# Mutating a helical minibinder against the ATP synthase delta chain

The target was the delta chain of ATP synthase, the enzyme that makes ATP from an ion gradient. Its sequence came from a hydrothermal vent metagenome and may cover only one domain.

Target sequence: MKETAIASRYAKAFAESLGEGPLLDNIRKELDGVAEIFEENKQLRTIMLNPAIPLSVKKNVLEDIGAKIGVTQGTLKALLLVLTNGRINILKQIAEEFEKLVFETLGRVRVEVTSAMELSEDEMAALGEKLTALTGKKAVVDMKVDRSLIGGIVTKIGSSVSDGSVKNQLKTLQVGIN

The site was mostly helical. The target's Ile37, Leu44, Ile47, Val57, Val61, Ile65 and Ile69 offered hydrophobic surface, accompanied by the charged Glu36, Glu40, Asp64 and Lys68 and a loop containing Ala52, Ile53 and Pro54. The 77-residue binder approached it with two helices.

Starting binder: SLEEEKEKLKAEIKKKARELAPGLKKFFKRKLKKVKKKKEKGLMEPAEADRKIAILESAIPGLPEMVKRLEKVVDAN

This is the structural model for those sequences.
């Protein structure tokens, strides 16, 4: 909880200082990429979190990784600020809070969809239209296949999980009737 | 001595820096495989997939040079 509040402050500062619209969406993608590397690479975490390792070494590691994946100067400045303020341990949370702010500005929402079967191109398009209609926002869909599912689709919108997302929207309409 | 302890610390940091490259290589290879699979299944825009593939394919062979740069930074500190 306290770390989420700190992450939100960084995310707000970045949204206010690093650009607008498409530039912020590009920075969001780049931050997600670096955060994923940080979360999945134990040796990177060990280097970045060890207080005995000089800050100059940590800066060069971030600069080198950023160069390898082609991040922009805005993203690199954000990463270095997080590092120098001693908050690199919450980089994933900062990236998540930044996504929320950027997506709100762009009228987007991240949707994770888990289905028993691969969806055709037509099925994906239909799903995207339904999710857009239900949320009022453009759905950015992350698709997963889990063949152990017994029919249907599991949809996660933001932090909410909904089995058959239409049911949640039907509850909203029912409240209006009753 | 203090100088000996400083050189031992530098050696340990360099060892950690060298150990970083295999982990990053494994991560970049996994990510590359995932992007190629999404492109094959039509789950990602082809131009976007091609950009990500090109970036990841160039990053992997550059990891030894990254380690050499980090070792020079450690020696300078």

Every structure and binding outcome here was computed, and none was measured. Each candidate was made from, and compared with, the best design so far, the incumbent. All mutations were in the binder.

## Arg69Glu

Predicted affinity following Arg69Glu turned out far lower. Arg69, on the binder's second helix, had formed a salt bridge with the target's Asp64, and the candidate had no reliable binding mode. Glutamate presumably replaced an attraction with a repulsion.

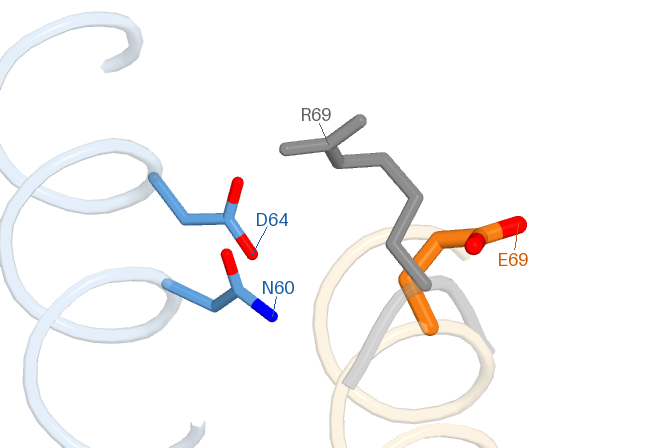
Arg69Glu near the target's Asn60 and Asp64, with the old side chain gray, the new one orange and target residues blue. Each close-up shows one of several predicted models, with close polar atoms joined by dashes; the discussion ignores those that don't recur across predictions.

## Phe27Lys + Arg30Glu

The Phe27Lys + Arg30Glu variant was predicted to bind much worse. On the first helix, Phe27 had lain against the target's Glu36, Ile37 and Glu40, while Arg30 paired with Glu40. The docking became uncertain; losing the ring, reversing the charge, or both could have been responsible.

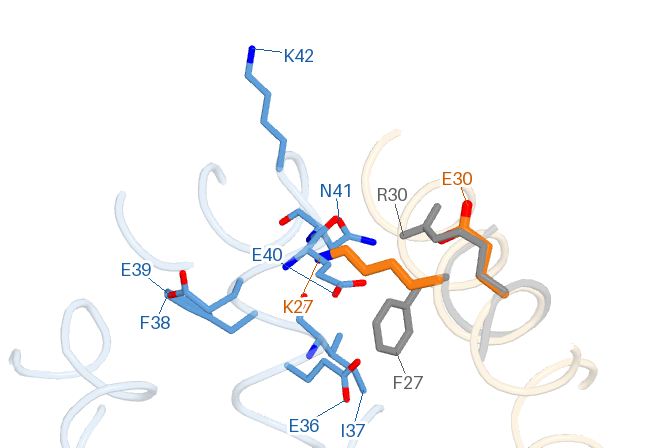
Phe27Lys + Arg30Glu overlaid on the incumbent's pose, beside target residues Glu36 to Lys42.

## Gly23Pro + Arg69Ile

Introducing Gly23Pro + Arg69Ile sharply lowered predicted binding. The backbone of Gly23 had hydrogen-bonded to the target's Asn41, and proline tends to distort a helix. Isoleucine, like glutamate before it, could not pair with the target's Asp64. Either might explain why no dependable complex emerged.

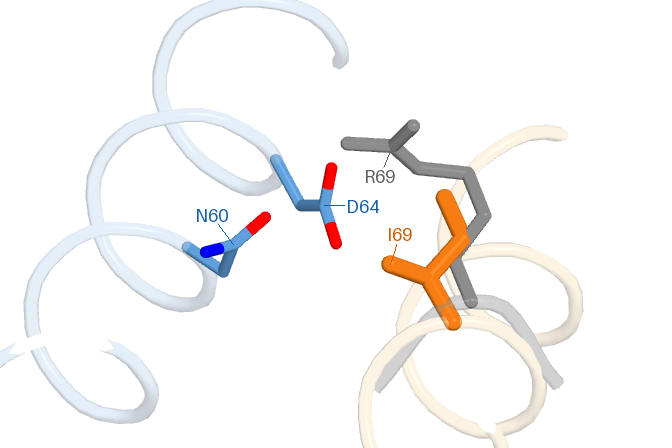
Arg69Ile overlaid on the incumbent's pose, with the target's Asn60 and Asp64.

## Glu45Asp

Computed affinity following Glu45Asp was essentially unchanged, and the incumbent stayed. Neither acid made lasting contact with the target from this binder loop, so shortening the side chain apparently mattered little.

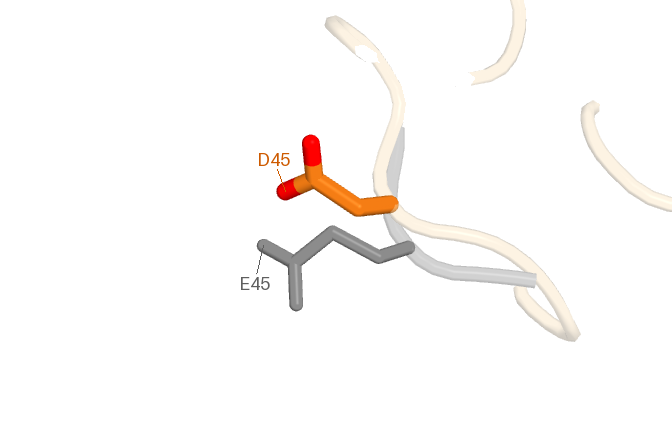
Glu45Asp, with no target residue near enough to draw.

## Leu20Thr

The Leu20Thr variant was expected to bind worse. Leu20, in the first helix, had nestled against the target's Gln43, Leu44 and Ile47, whereas the threonine version could not be placed with confidence. A shorter, more polar, β-branched side chain probably covered that patch poorly.

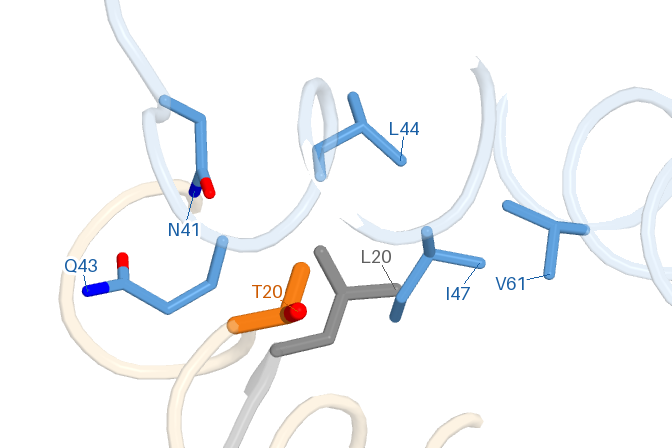
Leu20Thr among the target's Gln43, Leu44, Ile47 and Val61.

## Phe27Asp

Introducing Phe27Asp reduced modelled binding and left the pose in doubt. Aspartate offered little to cover the target's Ile37 and would have brought negative charge toward Glu36 and Glu40. This single mutation showed that position 27 mattered in its own right.

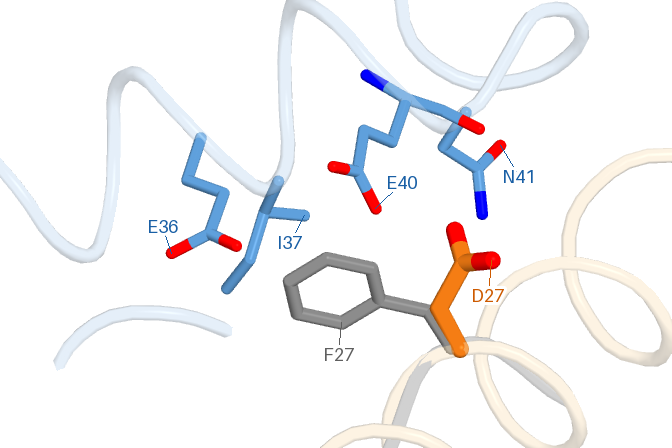
Phe27Asp overlaid on the incumbent's pose, with the target's Glu36, Ile37 and Glu40.

## Leu20Ile + Leu63Met

Predicted affinity following Leu20Ile + Leu63Met came out lower, with no settled binding mode. Leu63, on the second helix, had only grazed the target's Lys68, making the well-packed Leu20 the likelier culprit, though unproven. Isoleucine shares threonine's β-branching, so shape may have mattered there as well as hydrophobicity.

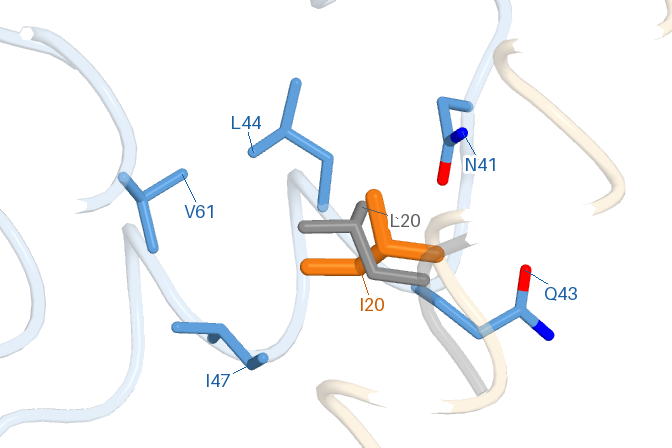
Leu20Ile beside the target's Gln43, Leu44, Ile47 and Val61.

## Phe28Met + Val73Asn

The Phe28Met + Val73Asn variant bound worse in the prediction. Phe28 had contacted the target's Ile37 and Ile69, and Val73, late in the second helix, its Val57 and Asn60. Trading a rigid ring for a flexible chain, or valine for a polar amide, could each have unsettled the docking.

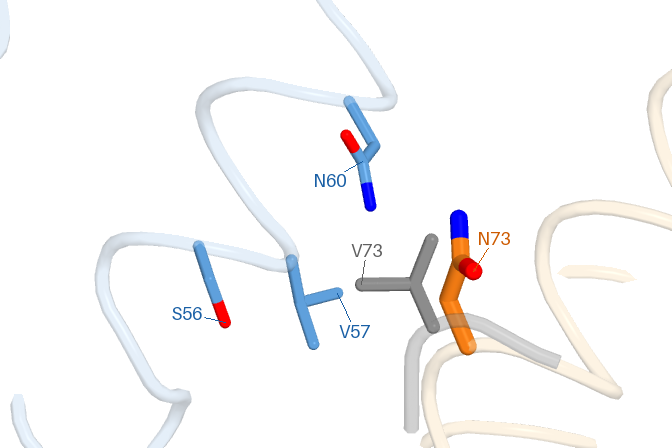
Val73Asn facing the target's Ser56, Val57 and Asn60.

## Glu19Thr + Phe27Arg

Introducing Glu19Thr + Phe27Arg cut predicted binding severely, and no trustworthy pose remained. Glu19 had rested against the target's Gln43. Arginine at 27 might seem suited to the nearby glutamates, but every charged replacement there had accompanied a loss, suggesting that the ring's nonpolar packing counted for more. The share owed to Glu19Thr was unknown.

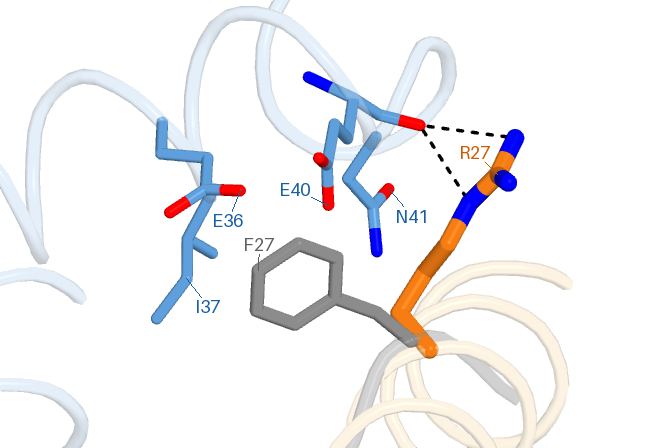
Phe27Arg near the target's Glu36, Ile37 and Glu40.

## Glu5Gly

Predicted affinity following Glu5Gly turned out higher, making this the incumbent. Position 5, early in the first helix, made no persistent target contact before or after. The binder's Asn77 newly packed against the target's Pro54, but the contacts did not explain how so distant a mutation helped.

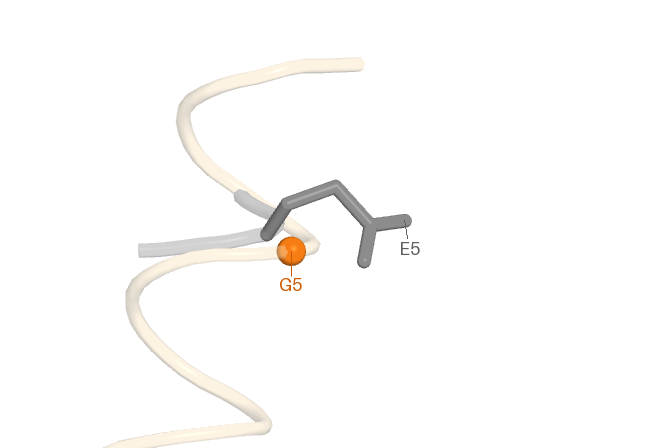
Glu5Gly, with no target residue in drawing range.

## Leu24Glu + Phe28Trp

The Leu24Glu + Phe28Trp variant was computed to bind far worse and lacked a credible pose. These residues, a helical turn apart, had faced the target's isoleucines, with Leu24 on Ile65. Burying a carboxylate there would be costly, and tryptophan may have been too bulky; the effects could not be separated.

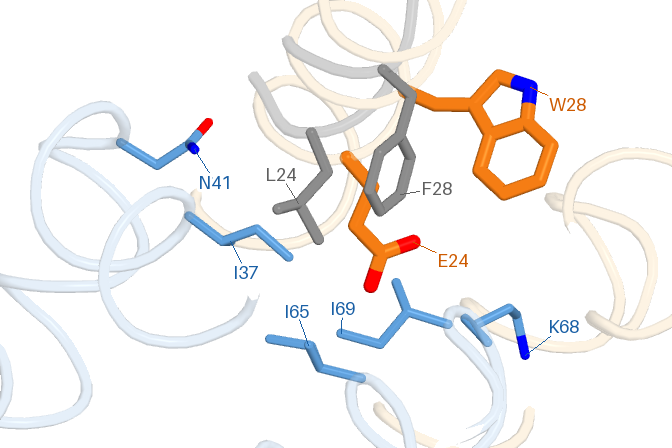
Leu24Glu + Phe28Trp overlaid on the incumbent's pose, with the target's Ile37, Ile65, Lys68 and Ile69.

## Met66Leu

Introducing Met66Leu greatly weakened predicted binding. Met66, on the second helix, had lain along the target's Asp64, and with leucine the docking was unresolved. Both are hydrophobic, so methionine's slender, unbranched chain probably fitted where a branched one could not.

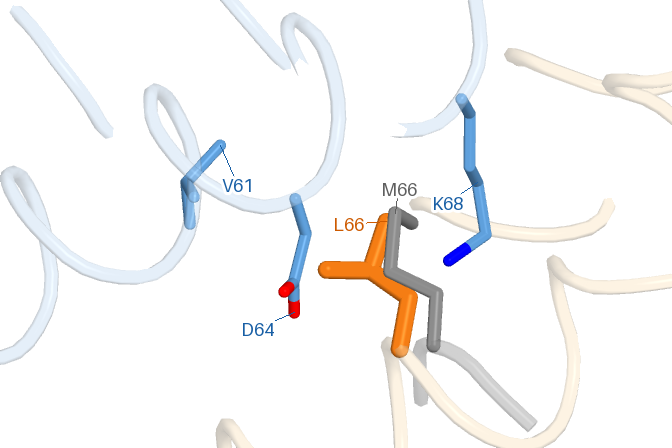
Met66Leu beside the target's Val61, Asp64 and Lys68.

## Leu43Val + Ala59Gly

Modelled affinity following Leu43Val + Ala59Gly was much lower, without a well-defined complex. The binder's loop residue Leu43 had no stable target contact in the incumbent, whereas Ala59 packed against the target's Lys68. Glycine would remove that methyl group and loosen the second helix, a plausible cause that this pair did not isolate.

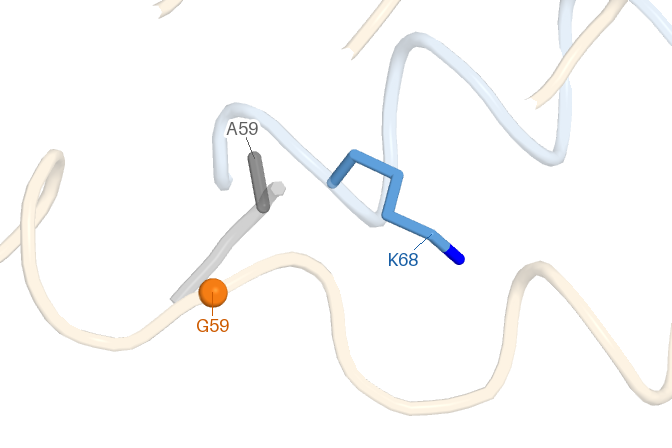
Ala59Gly overlaid on the incumbent's pose, next to the target's Lys68.

## Leu9His + Lys72Arg

The Leu9His + Lys72Arg variant was predicted to bind better and became the incumbent, retaining Glu5Gly. Leu9, in the first helix, had only brushed the target's Ala52; histidine packed against it and hydrogen-bonded to its backbone. Loops often leave backbone groups free for such partners. Neither residue at 72 steadily engaged the target, so histidine was the likelier contributor, though it was not tested alone.

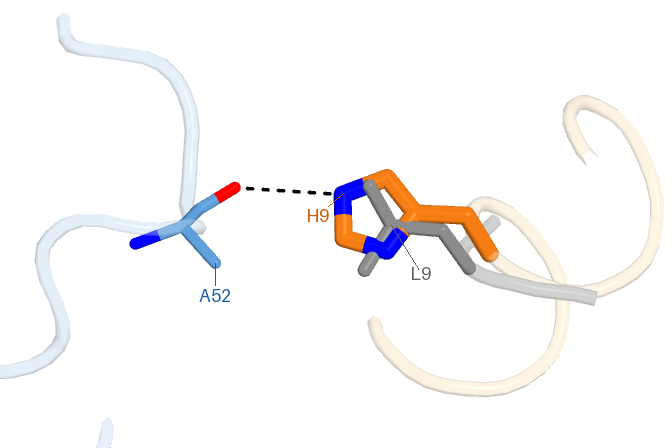
Leu9His at the target's Ala52.

## Glu7Gln + Asn77Gln

Introducing Glu7Gln + Asn77Gln raised predicted binding, and both were carried forward. Position 7 stayed clear of the target. At the binder's C-terminus, Asn77 had by then only skimmed the target's Pro54 and Ser56, while Gln77 packed against Pro54 and Val57 and hydrogen-bonded to Ser56. Its extra methylene plausibly supplied the reach, although credit could not be assigned firmly. The gain came despite the binder's Lys41 losing its salt bridge to the target's Glu118.

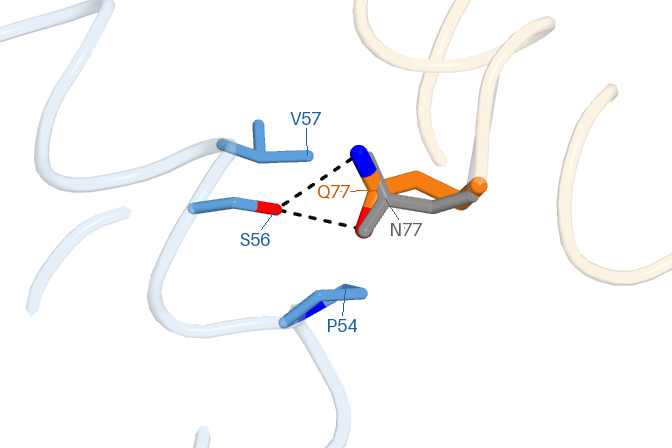
Asn77Gln with the target's Pro54, Ser56 and Val57.

## Phe28Ile + Leu70Gly

Computed affinity following Phe28Ile + Leu70Gly fell steeply, and the binding mode became unclear. In this incumbent, Phe28 had packed against the target's Lys68 and Ile69, and Leu70 against its Asn60 and Val61. Shrinking both probably stripped contact surface from each helix at once.

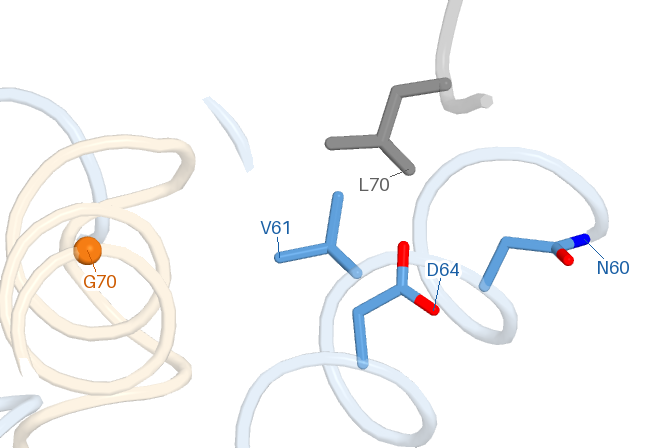
Leu70Gly overlaid on the incumbent's pose, with the target's Asn60, Val61 and Asp64.

## Met66Ile + Gln77Gly

The Met66Ile + Gln77Gly variant was expected to bind far worse and found no convincing placement. Met66 had spanned the target's Asp64 and Lys68, and isoleucine echoed the earlier trouble with branching there. Glycine also removed the side chain that had reached Pro54, Ser56 and Val57, so both may have contributed.

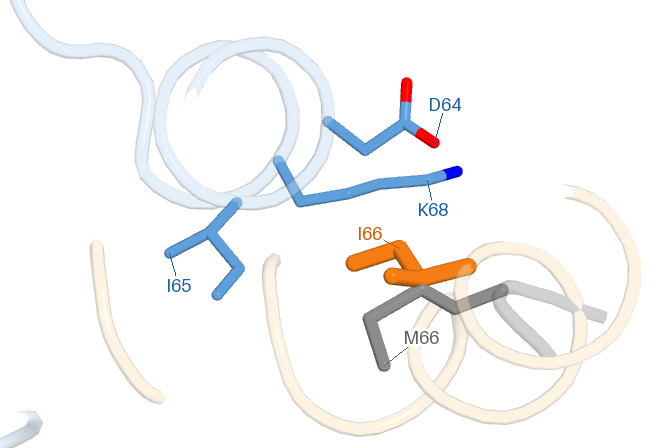
Met66Ile near the target's Asp64, Ile65 and Lys68.

## Ala17Leu

Introducing Ala17Leu improved predicted binding, and it was kept. Alanine, in the first helix, had lightly touched the target's Ile47; leucine also reached Val61, though both contacts were faint. Elsewhere, the binder's Leu24 regained packing against Ile65 and its Lys41 recovered the salt bridge to Glu118. The larger side chain may have helped seat the helix.

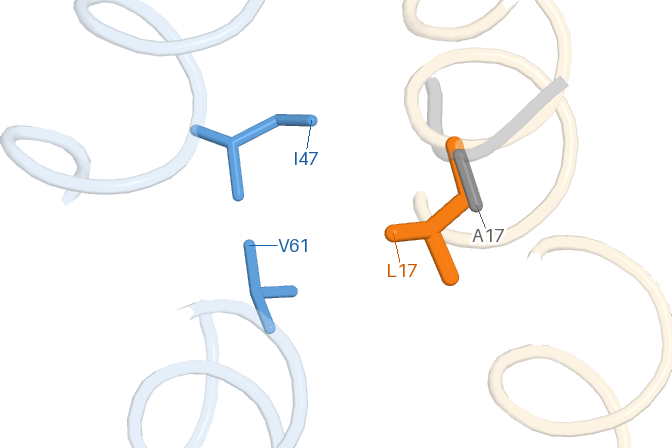
Ala17Leu with the target's Ile47 and Val61.

## The resulting design

The best design carried Glu5Gly + Glu7Gln + Leu9His + Ala17Leu + Lys72Arg + Asn77Gln. It was predicted to bind far better than the start, with a confidently modelled interface.

Final binder: SLEEGKQKHKAEIKKKLRELAPGLKKFFKRKLKKVKKKKEKGLMEPAEADRKIAILESAIPGLPEMVKRLERVVDAQ

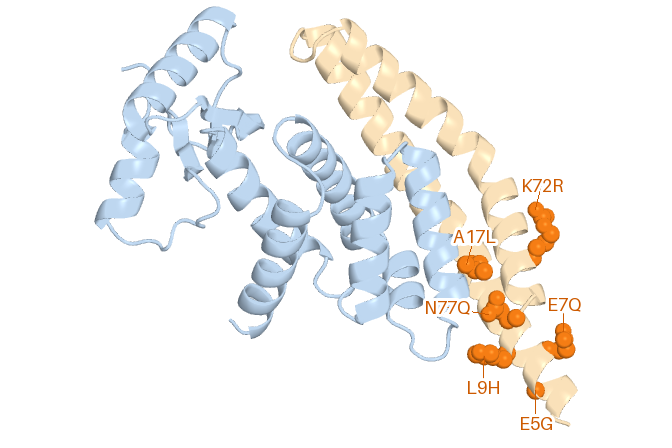
The final complex, with the target pale blue, the binder pale orange and mutated side chains as orange spheres.

## What this target wants from a binder

The predictions favored keeping the central hydrophobic side chains in their original shapes: the binder's Leu20 against the target's Leu44 and Ile47, Phe27 over Ile37, and unbranched Met66 along Asp64 and Lys68. Leu24, Phe28, Ala59, Leu70 and Val73 extended that surface, although they were mutated only in pairs. The target's acids were best met by positive residues, most clearly Arg69 at Asp64, with Arg30 at Glu40 and Lys31 at Glu36.

The favored additions lay where contact had been faint: leucine at binder position 17 and, with less certain credit, histidine at 9 and glutamine at 77, which combined packing with a hydrogen bond. The predictions argued against charge at 27, an acid at 69, β-branching at 20 and branching at 66. More tentatively, they disfavored glycine or proline in place of helical residues that touched the target.